Side-chain swaps in a minibinder against ZraR

The target is the transcriptional regulatory protein ZraR from the Burkholderia cepacia complex, possibly a single domain of it.

Target sequence: MRSLGGEAREFASGPAFLASDVVSRTGCLICDLQMPEMDGLEVLAEMEARSLHIPTLLVTAFVSARASERVRASTALCLLEKPIDAQELEGWLARALGYG

Starting binder: RSVRVRFAGGFAFVLVDDELPPFDARPLFTPSARPRLVALVLEGPGDPEYARRFDELSDAELERIGREWRRAQ

Predicted starting complex, target first:
Amino acid sequence: MRSLGGEAREFASGPAFLASDVVSRTGCLICDLQMPEMDGLEVLAEMEARSLHIPTLLVTAFVSARASERVRASTALCLLEKPIDAQELEGWLARALGYG
Amino acid sequence: RSVRVRFAGGFAFVLVDDELPPFDARPLFTPSARPRLVALVLEGPGDPEYARRFDELSDAELERIGREWRRAQ
Repeated sequence: MRSLGGEAREFASGPAFLASDVVSRTGCLICDLQMPEMDGLEVLAEMEARSLHIPTLLVTAFVSARASERVRASTALCLLEKPIDAQELEGWLARALGYG
Repeated sequence: RSVRVRFAGGFAFVLVDDELPPFDARPLFTPSARPRLVALVLEGPGDPEYARRFDELSDAELERIGREWRRAQ
């Protein structure tokens, strides 16, 4: 059985993450929907174009019907509204990492 | 298996516990503080002592840890 001793890495942008040395080792991505240069859905589309299937939780300051529709049409696991509830995050992280 | 999350000082701390070595409870931040992208990396050192102390640390101690983690990024 493979150990999941892990760490968290923070990136200021989608391009910074996508160019990083951790992309191939990332088990779960937590990503703002609205970011400068490349939004969270564009990050997902780029990962898909590279055949990377990283479980992704998108987050936003404001949930709208349009944002929800766009996220449902994507490969993201969910769209979470800020401020993020700890128990909700626990549930989604467990699902993303394949626990429970 | 379980995942625990605790927020302090604009950081989220994640602990993965149970039948596996715990996920190092490294700081995440809540995205409400900044637009950010956080990658949970599957391969890295785990610290079982940190995992056992996770619930014993105060919010102030967690905030200090989060600030140190951010400086090291």

Every structure and every effect on binding described here is predicted by computation, not measured.

The first mutant is T30E + L37I. The binder's Thr30 has no regular contact, while its loop residue Leu37 shares a backbone hydrogen bond with target Phe11 and nestles among Phe11, Phe17, Leu29, Cys31 and Met35. The result is a predicted gain, and this mutant becomes the incumbent. Ile37 keeps those contacts and adds target Ser13, and Glu30 grazes target Lys82. A snugger hydrophobic fit or a weak charge attraction could each be responsible.

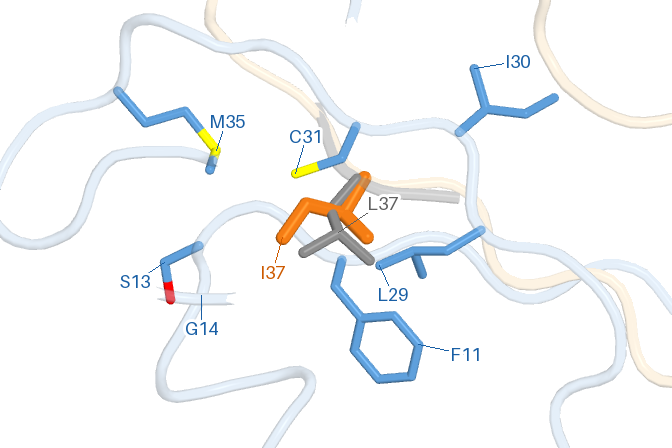
L37I near target Phe11, Ser13, Leu29, Cys31 and Met35, with the old side chain gray, the new one orange and target residues blue. These views use one predicted model apiece and draw its polar contacts as dashes; some don't hold up in repeat predictions, and the text doesn't count them.

Next comes V3K + A33Y. Val3, on the binder's first strand, rests against target Leu93, Ala94 and Tyr99, and the binder's Ala33 has no consistent partner. The predicted loss is large. No reliable bound arrangement emerges, so the new contacts are unknown, but lysine's charge is plausibly a poor match for this hydrophobic patch.

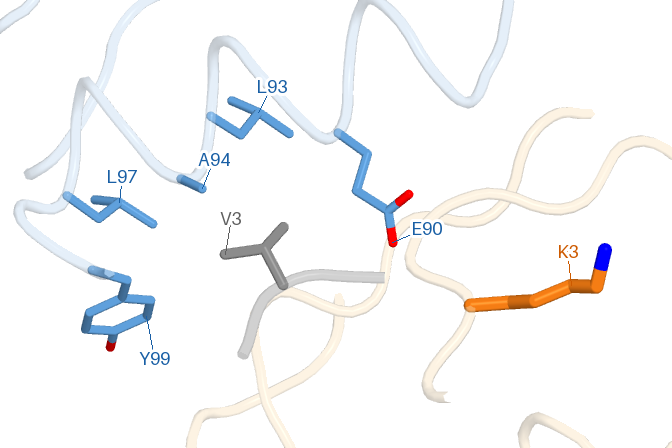
V3K, laid onto the earlier design's pose, near target Leu93, Ala94 and Tyr99.

V3F + P27R changes the same valine along with the binder's loop residue Pro27, whose backbone hydrogen-bonds to target Lys82. This brings a large predicted loss, again without a trustworthy pose. Phenylalanine may be too bulky where valine fits, or arginine may loosen the loop and repel the target's lysine.

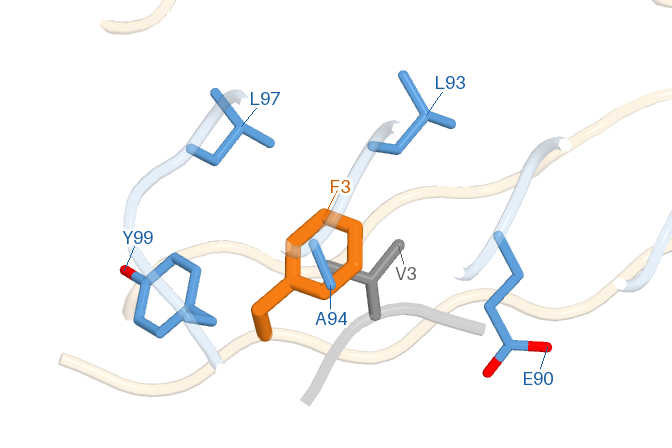
V3F beside target Leu93, Ala94, Leu97 and Tyr99.

In R4H + A39L, the binder's Arg4 only brushes target Glu90. Ala39, on its fourth strand, pairs backbones with target Arg9 and touches Phe17 and Thr26. A predicted loss follows. His4 remains marginal, and Leu39 reaches further, to target Arg9, Phe11, Val22 and Leu29. However, the binder's Ile37 loses its packing with target Phe11 and its Val41 loses target Val22, suggesting that leucine crowds its neighbors.

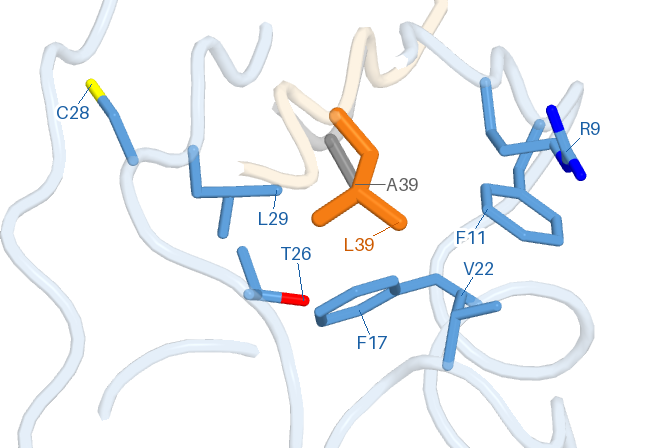
A39L among target Arg9, Phe11, Phe17, Val22, Thr26 and Leu29.

R36Y + L40Y replaces the binder's Arg36, which forms a salt bridge with target Glu10 and backbone hydrogen bonds with Asp32. It also replaces Leu40, a fourth-strand residue that lies against target Ala8 and Cys28 and pairs backbones with Gly27 and Cys28. The pair gives a predicted loss. The backbone bonds survive, but neutral Tyr36 cannot make the salt bridge and Tyr40 gives up target Ala8. Either could account for the decline.

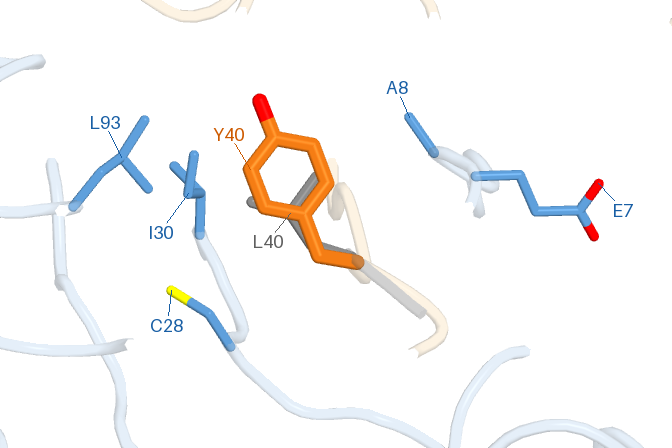
L40Y near target Ala8, Cys28, Ile30 and Leu93.

With F7W + L28M, the residues replaced are the binder's first-strand Phe7, lying on target Asp85, Ala86 and Leu89, and its loop residue Leu28, touching target Ile30 and Val59. The outcome is a predicted loss. Trp7 retains only target Ala86, and Met28 finds no lasting partner. Both swaps stay hydrophobic, so shape is the likelier problem.

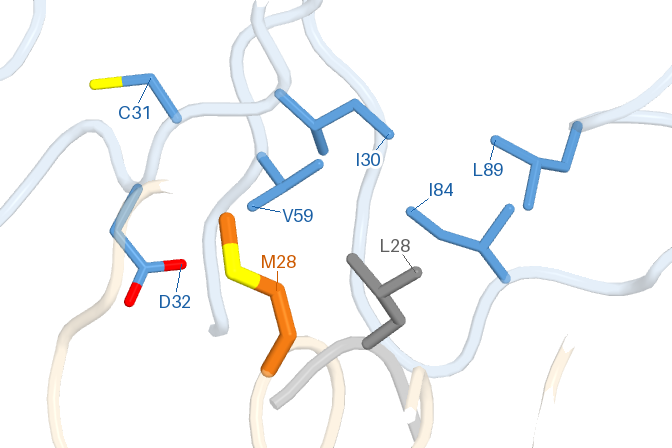
L28M near target Ile30, Val59, Ile84 and Leu89.

P21L + I37P alters Pro21, on the binder's third strand against target Gly6 and Glu7, and Ile37, in the hydrophobic pocket by target Phe11. The predicted gain is large, and the mutant takes over as the incumbent. Pro37 keeps the backbone bond and touches target Phe11, Ser13 and Met35, but no longer Phe17, Leu29 or Cys31. Leu21 has the same partners as before, while the binder's Glu19 gains a hydrogen bond to the backbone of target Gly6, and its Leu20 now pairs with and leans on target Leu4. Removing a proline from the strand may let it pair with the target's N-terminal segment, and adding one may stiffen the loop, though the two effects are not separated.

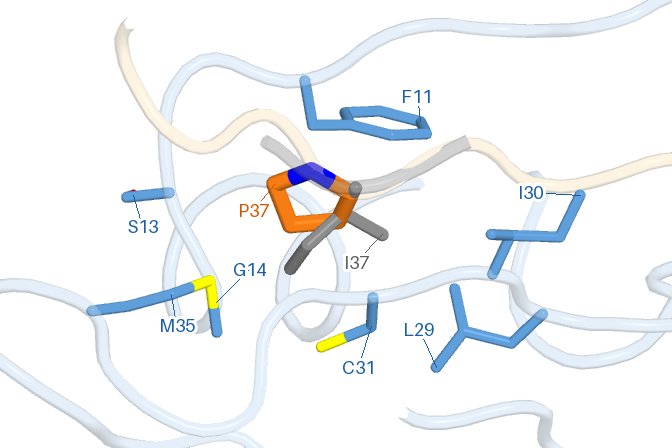
I37P near target Phe11, Ser13, Leu29, Cys31 and Met35.

E19D + R36D concerns the binder's Glu19, which touches target Gly5 and bonds to Gly6, and its Arg36, still bridged to target Glu10. A large predicted loss results. Asp19 loses the hydrogen bond, perhaps for lack of reach. Asp36 touches target Phe11 instead of Glu10, and a negative charge near that glutamate probably turns attraction into repulsion.

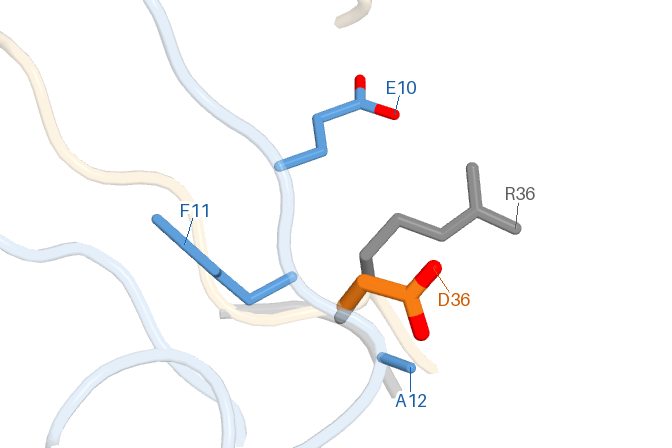
R36D beside target Glu10, Phe11 and Ala12.

P35Q + E43W changes two binder loop residues. Pro35 sits against target Asp32 and Met35, and Glu43 touches target Gly6 and forms a salt bridge with Arg25 despite lying near Glu7. The mutant shows a large predicted loss. Gln35 hydrogen-bonds to target Asp32 and reaches Ile30, Cys31 and Val59, while Trp43 covers target Gly5 through Glu7. These additions apparently fail to repay the loss of the salt bridge, the binder's Glu19 hydrogen bond and proline's rigidity.

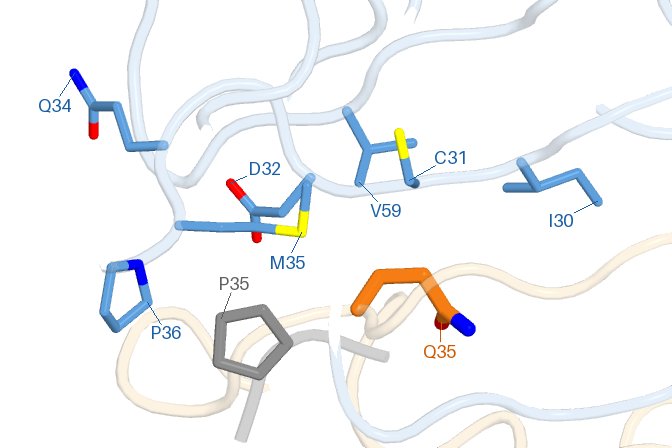
P35Q near target Ile30, Cys31, Asp32, Met35 and Val59.

V14M + P35K pairs another swap of that proline with one at Val14, which meets target Leu93 from the binder's second strand. Here the prediction is a large loss. Met14 still meets target Leu93, but Lys35 keeps only target Asp32, with no salt bridge. The binder's Leu20 and Pro22 also let go of target Leu4. Both replacements of Pro35 lose its contact with target Met35, hinting that the ring suits this spot.

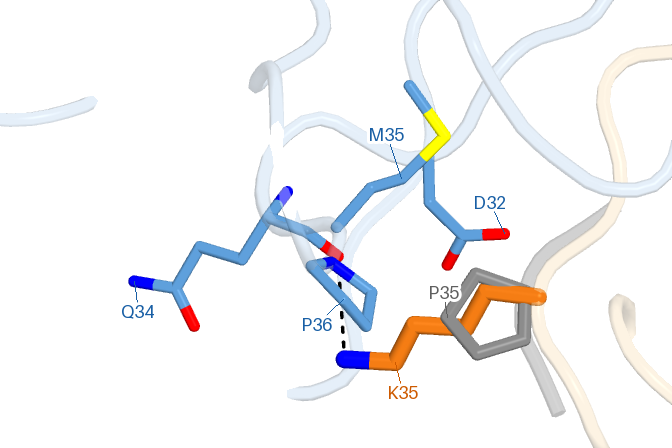
P35K near target Asp32, Gln34, Met35 and Pro36.

P31A + P37L removes two prolines from the binder's loop, Pro31 against target Ala61 and Pro37 against target Phe11, Ser13 and Met35. Predicted binding is essentially unchanged, and the incumbent stays. Ala31 just skims target Pro83, while Leu37 regains target Phe17, Leu29 and Cys31. Unless the swaps offset each other, proline is not essential at 37, which points tentatively to Leu21 as the source of the earlier large gain.

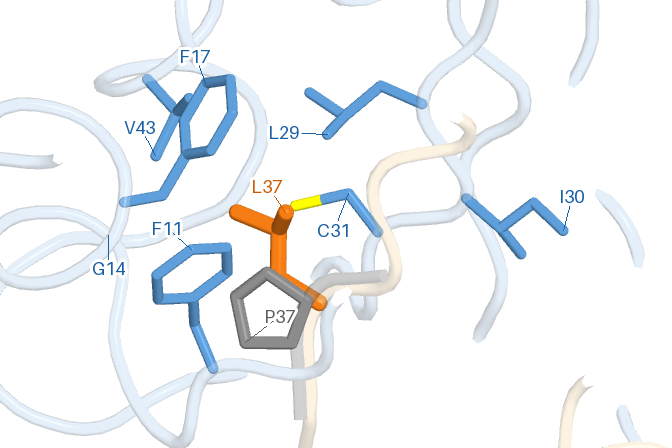
P37L among target Phe11, Phe17, Leu29 and Cys31.

E19Q + L20Y alters the third strand, where the binder's Glu19 bonds to target Gly6 and its Leu20 holds target Leu4. This comes out as a predicted loss. Gln19 preserves the hydrogen bond, but Tyr20 loses both the backbone pairing and the packing with target Leu4, merely grazing Gly6. That makes the tyrosine the more likely cause.

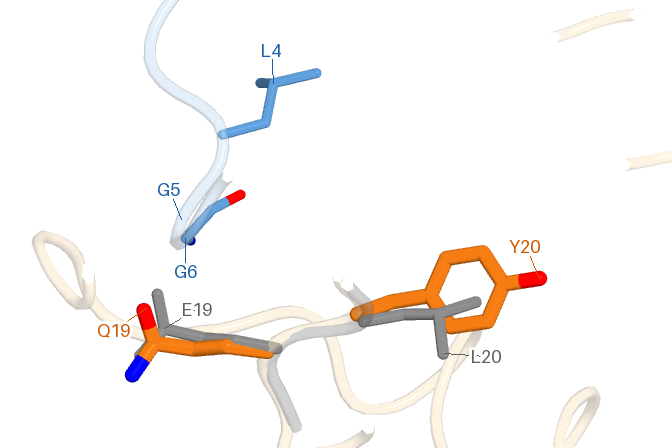
E19Q + L20Y beside target Leu4, Gly5 and Gly6.

In L28K + P37F, the binder's Leu28, now backbone-bonded to target Ile84, changes together with Pro37 at the target's Phe11 pocket. The predicted loss is large, and the complex cannot be modelled with confidence. Lysine may be unwelcome on a largely hydrophobic surface, or phenylalanine may overfill a pocket that accepts leucine, isoleucine and proline.

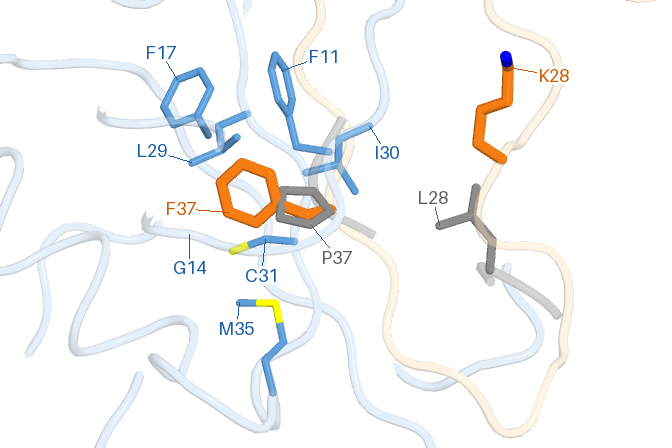
P37F + L28K, with target Phe11, Phe17, Leu29, Ile30, Cys31 and Met35 drawn.

F29G + P45N involves two lightly engaged binder loop residues, Phe29 skimming target Lys82, Pro83 and Ile84, and Pro45 skimming target Gly5. The mutant takes a large predicted loss. Neither new residue holds a contact, and the binder shifts, breaking the hydrogen bonds from its Val5 to target Glu90 and its Glu19 to target Gly6. Both swaps add flexibility, so the original residues may matter mainly for the binder's shape.

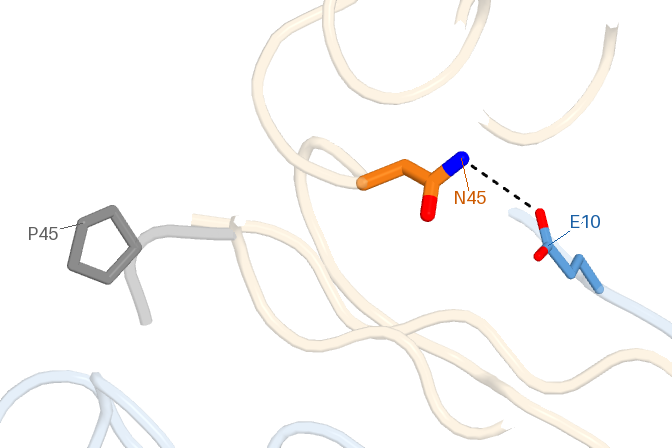
P45N with target Glu10, the old binder laid onto the new pose.

F29L + Y50R changes that phenylalanine and Tyr50, which rests on target Leu4 from the binder's first helix. A predicted loss is the result. Leu29 still brushes target Pro83 and Ile84, but Arg50 has no stable contact, and the binder's Leu20 and Pro22 also release target Leu4. The tyrosine's ring probably helps enclose that leucine in a way arginine cannot.

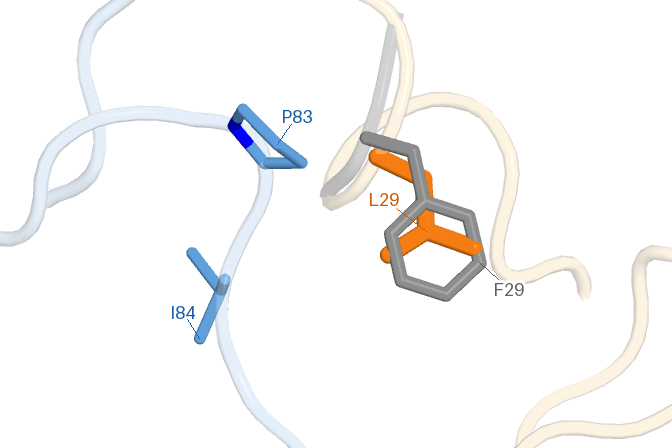
F29L beside target Pro83 and Ile84.

L28R + I65W replaces the binder's Leu28, with its backbone bond to target Ile84, and Ile65, a second-helix residue with no regular target contact. It produces a large predicted loss. Arg28 forms a salt bridge with target Glu10, the binder's Phe29 takes over the bond to target Ile84, and Trp65 stays off the interface. The loop appears to rearrange around the charge, though tryptophan could also disturb the binder's fold.

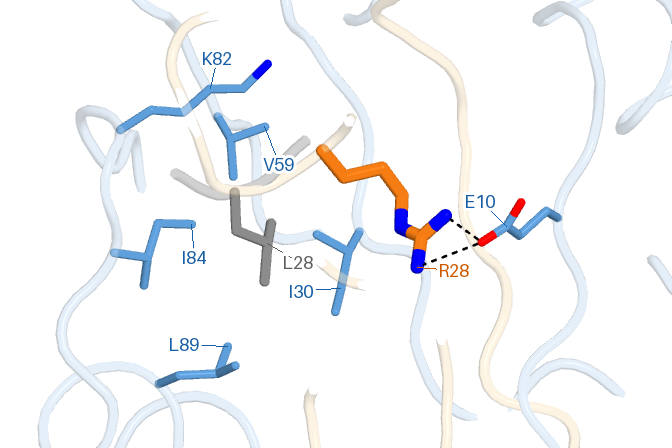
L28R near target Glu10, Ile30, Val59 and Ile84.

L21M + A39G changes the binder's Leu21, against target Gly6 and Glu7, and its Ala39, paired with target Arg9 and touching Phe17 and Thr26. There is no appreciable predicted change, and the incumbent is kept. Met21 makes the same contacts as leucine, while Gly39 keeps only the backbone bond. Backbone pairing seems to matter more than side-chain packing at 39.

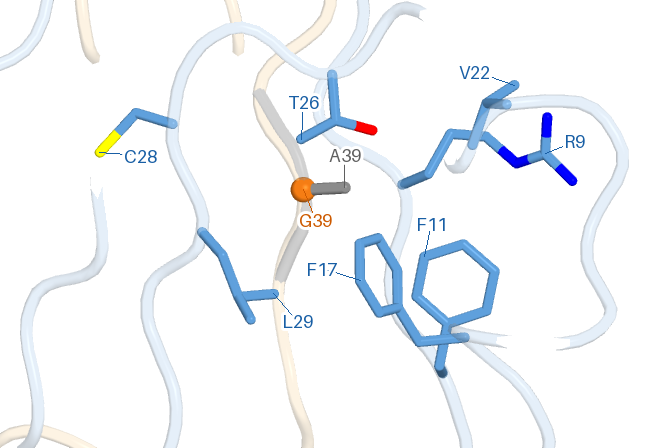
A39G near target Arg9, Phe17 and Thr26.

In R1Y + L40Y, the binder's Arg1 lightly touches target Leu97. Its Leu40 now contacts target Leu93 as well as Ala8 and Cys28. The prediction shows a large loss. Tyr1 settles against target Leu97, and Tyr40 keeps its backbone bonds while trading target Cys28 packing for Ile30. The binder's Phe23 loses target Ile30, so the larger ring may displace it.

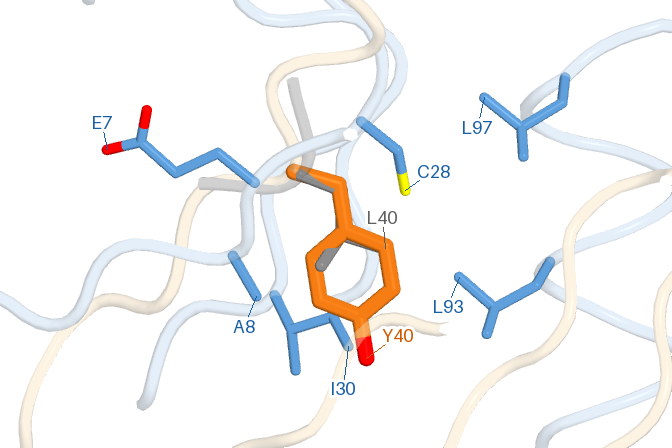
L40Y among target Ala8, Cys28, Ile30 and Leu93.

V16I + L40Y combines the same swap of Leu40 with one at the binder's second-strand Val16, which touches target Leu97. This is a large predicted loss. Ile16 moves to target Tyr99, Tyr40 keeps only its backbone bonds, and the hydrogen bonds from the binder's Glu19 and Leu20 disappear. Tyr40 is never tested alone, but its losses alongside three different partners suggest that it fits poorly.

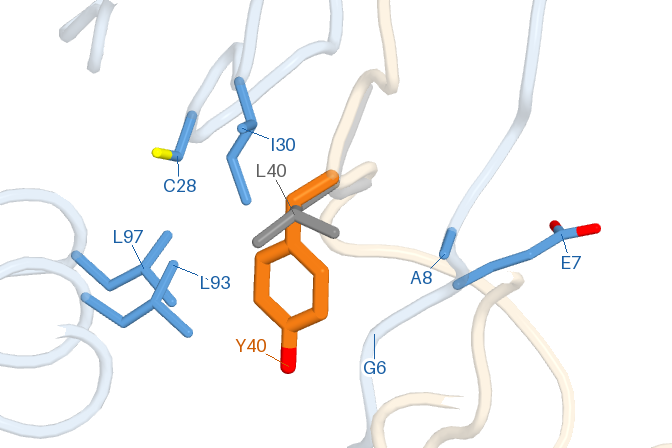
L40Y near target Ala8, Cys28, Ile30, Leu93 and Leu97.

The best design carries P21L + T30E + L37P, a large predicted gain over the start, and its interface is modelled with confidence.

Final binder: RSVRVRFAGGFAFVLVDDELLPFDARPLFEPSARPRPVALVLEGPGDPEYARRFDELSDAELERIGREWRRAQ

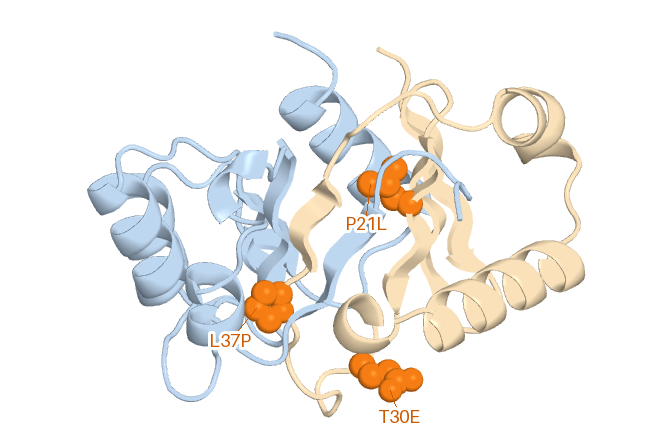
The final complex, with the target pale blue, the binder pale orange and side chains that differ from the start as orange spheres.

The predictions favor a binder that pairs its backbone with the target's strands, with binder residues 37 to 41 running between target Glu7 to Phe11 and Gly27 to Ile30. Because swaps come in pairs, the side-chain preferences are inferences. This stretch does best with proline or an aliphatic residue at 37, alanine or glycine at 39, and leucine at 40. Around it, the favored binder residues are Pro35, Arg36 facing target Glu10, and Glu43 facing target Arg25.

At the target's N-terminal segment, the predictions favor leucine or methionine at binder position 21, a side chain at 19 long enough to hydrogen-bond to target Gly6, and binder Leu20, Pro22 and Tyr50 around target Leu4. The target's helix from Ala86 to Leu97 is best covered by the binder's existing hydrophobic residues, Val3, Val5, Phe7, Val14 and Val16.

The predictions disfavor extra bulk at binder positions 3, 7, 20, 37, 39 and 40, positive charge at 3, 28 or 50, negative charge at 36, and swaps likely to loosen the loops at 27, 29, 35 or 45. New contacts rarely help when they cost existing backbone pairing, salt bridges or close hydrophobic packing.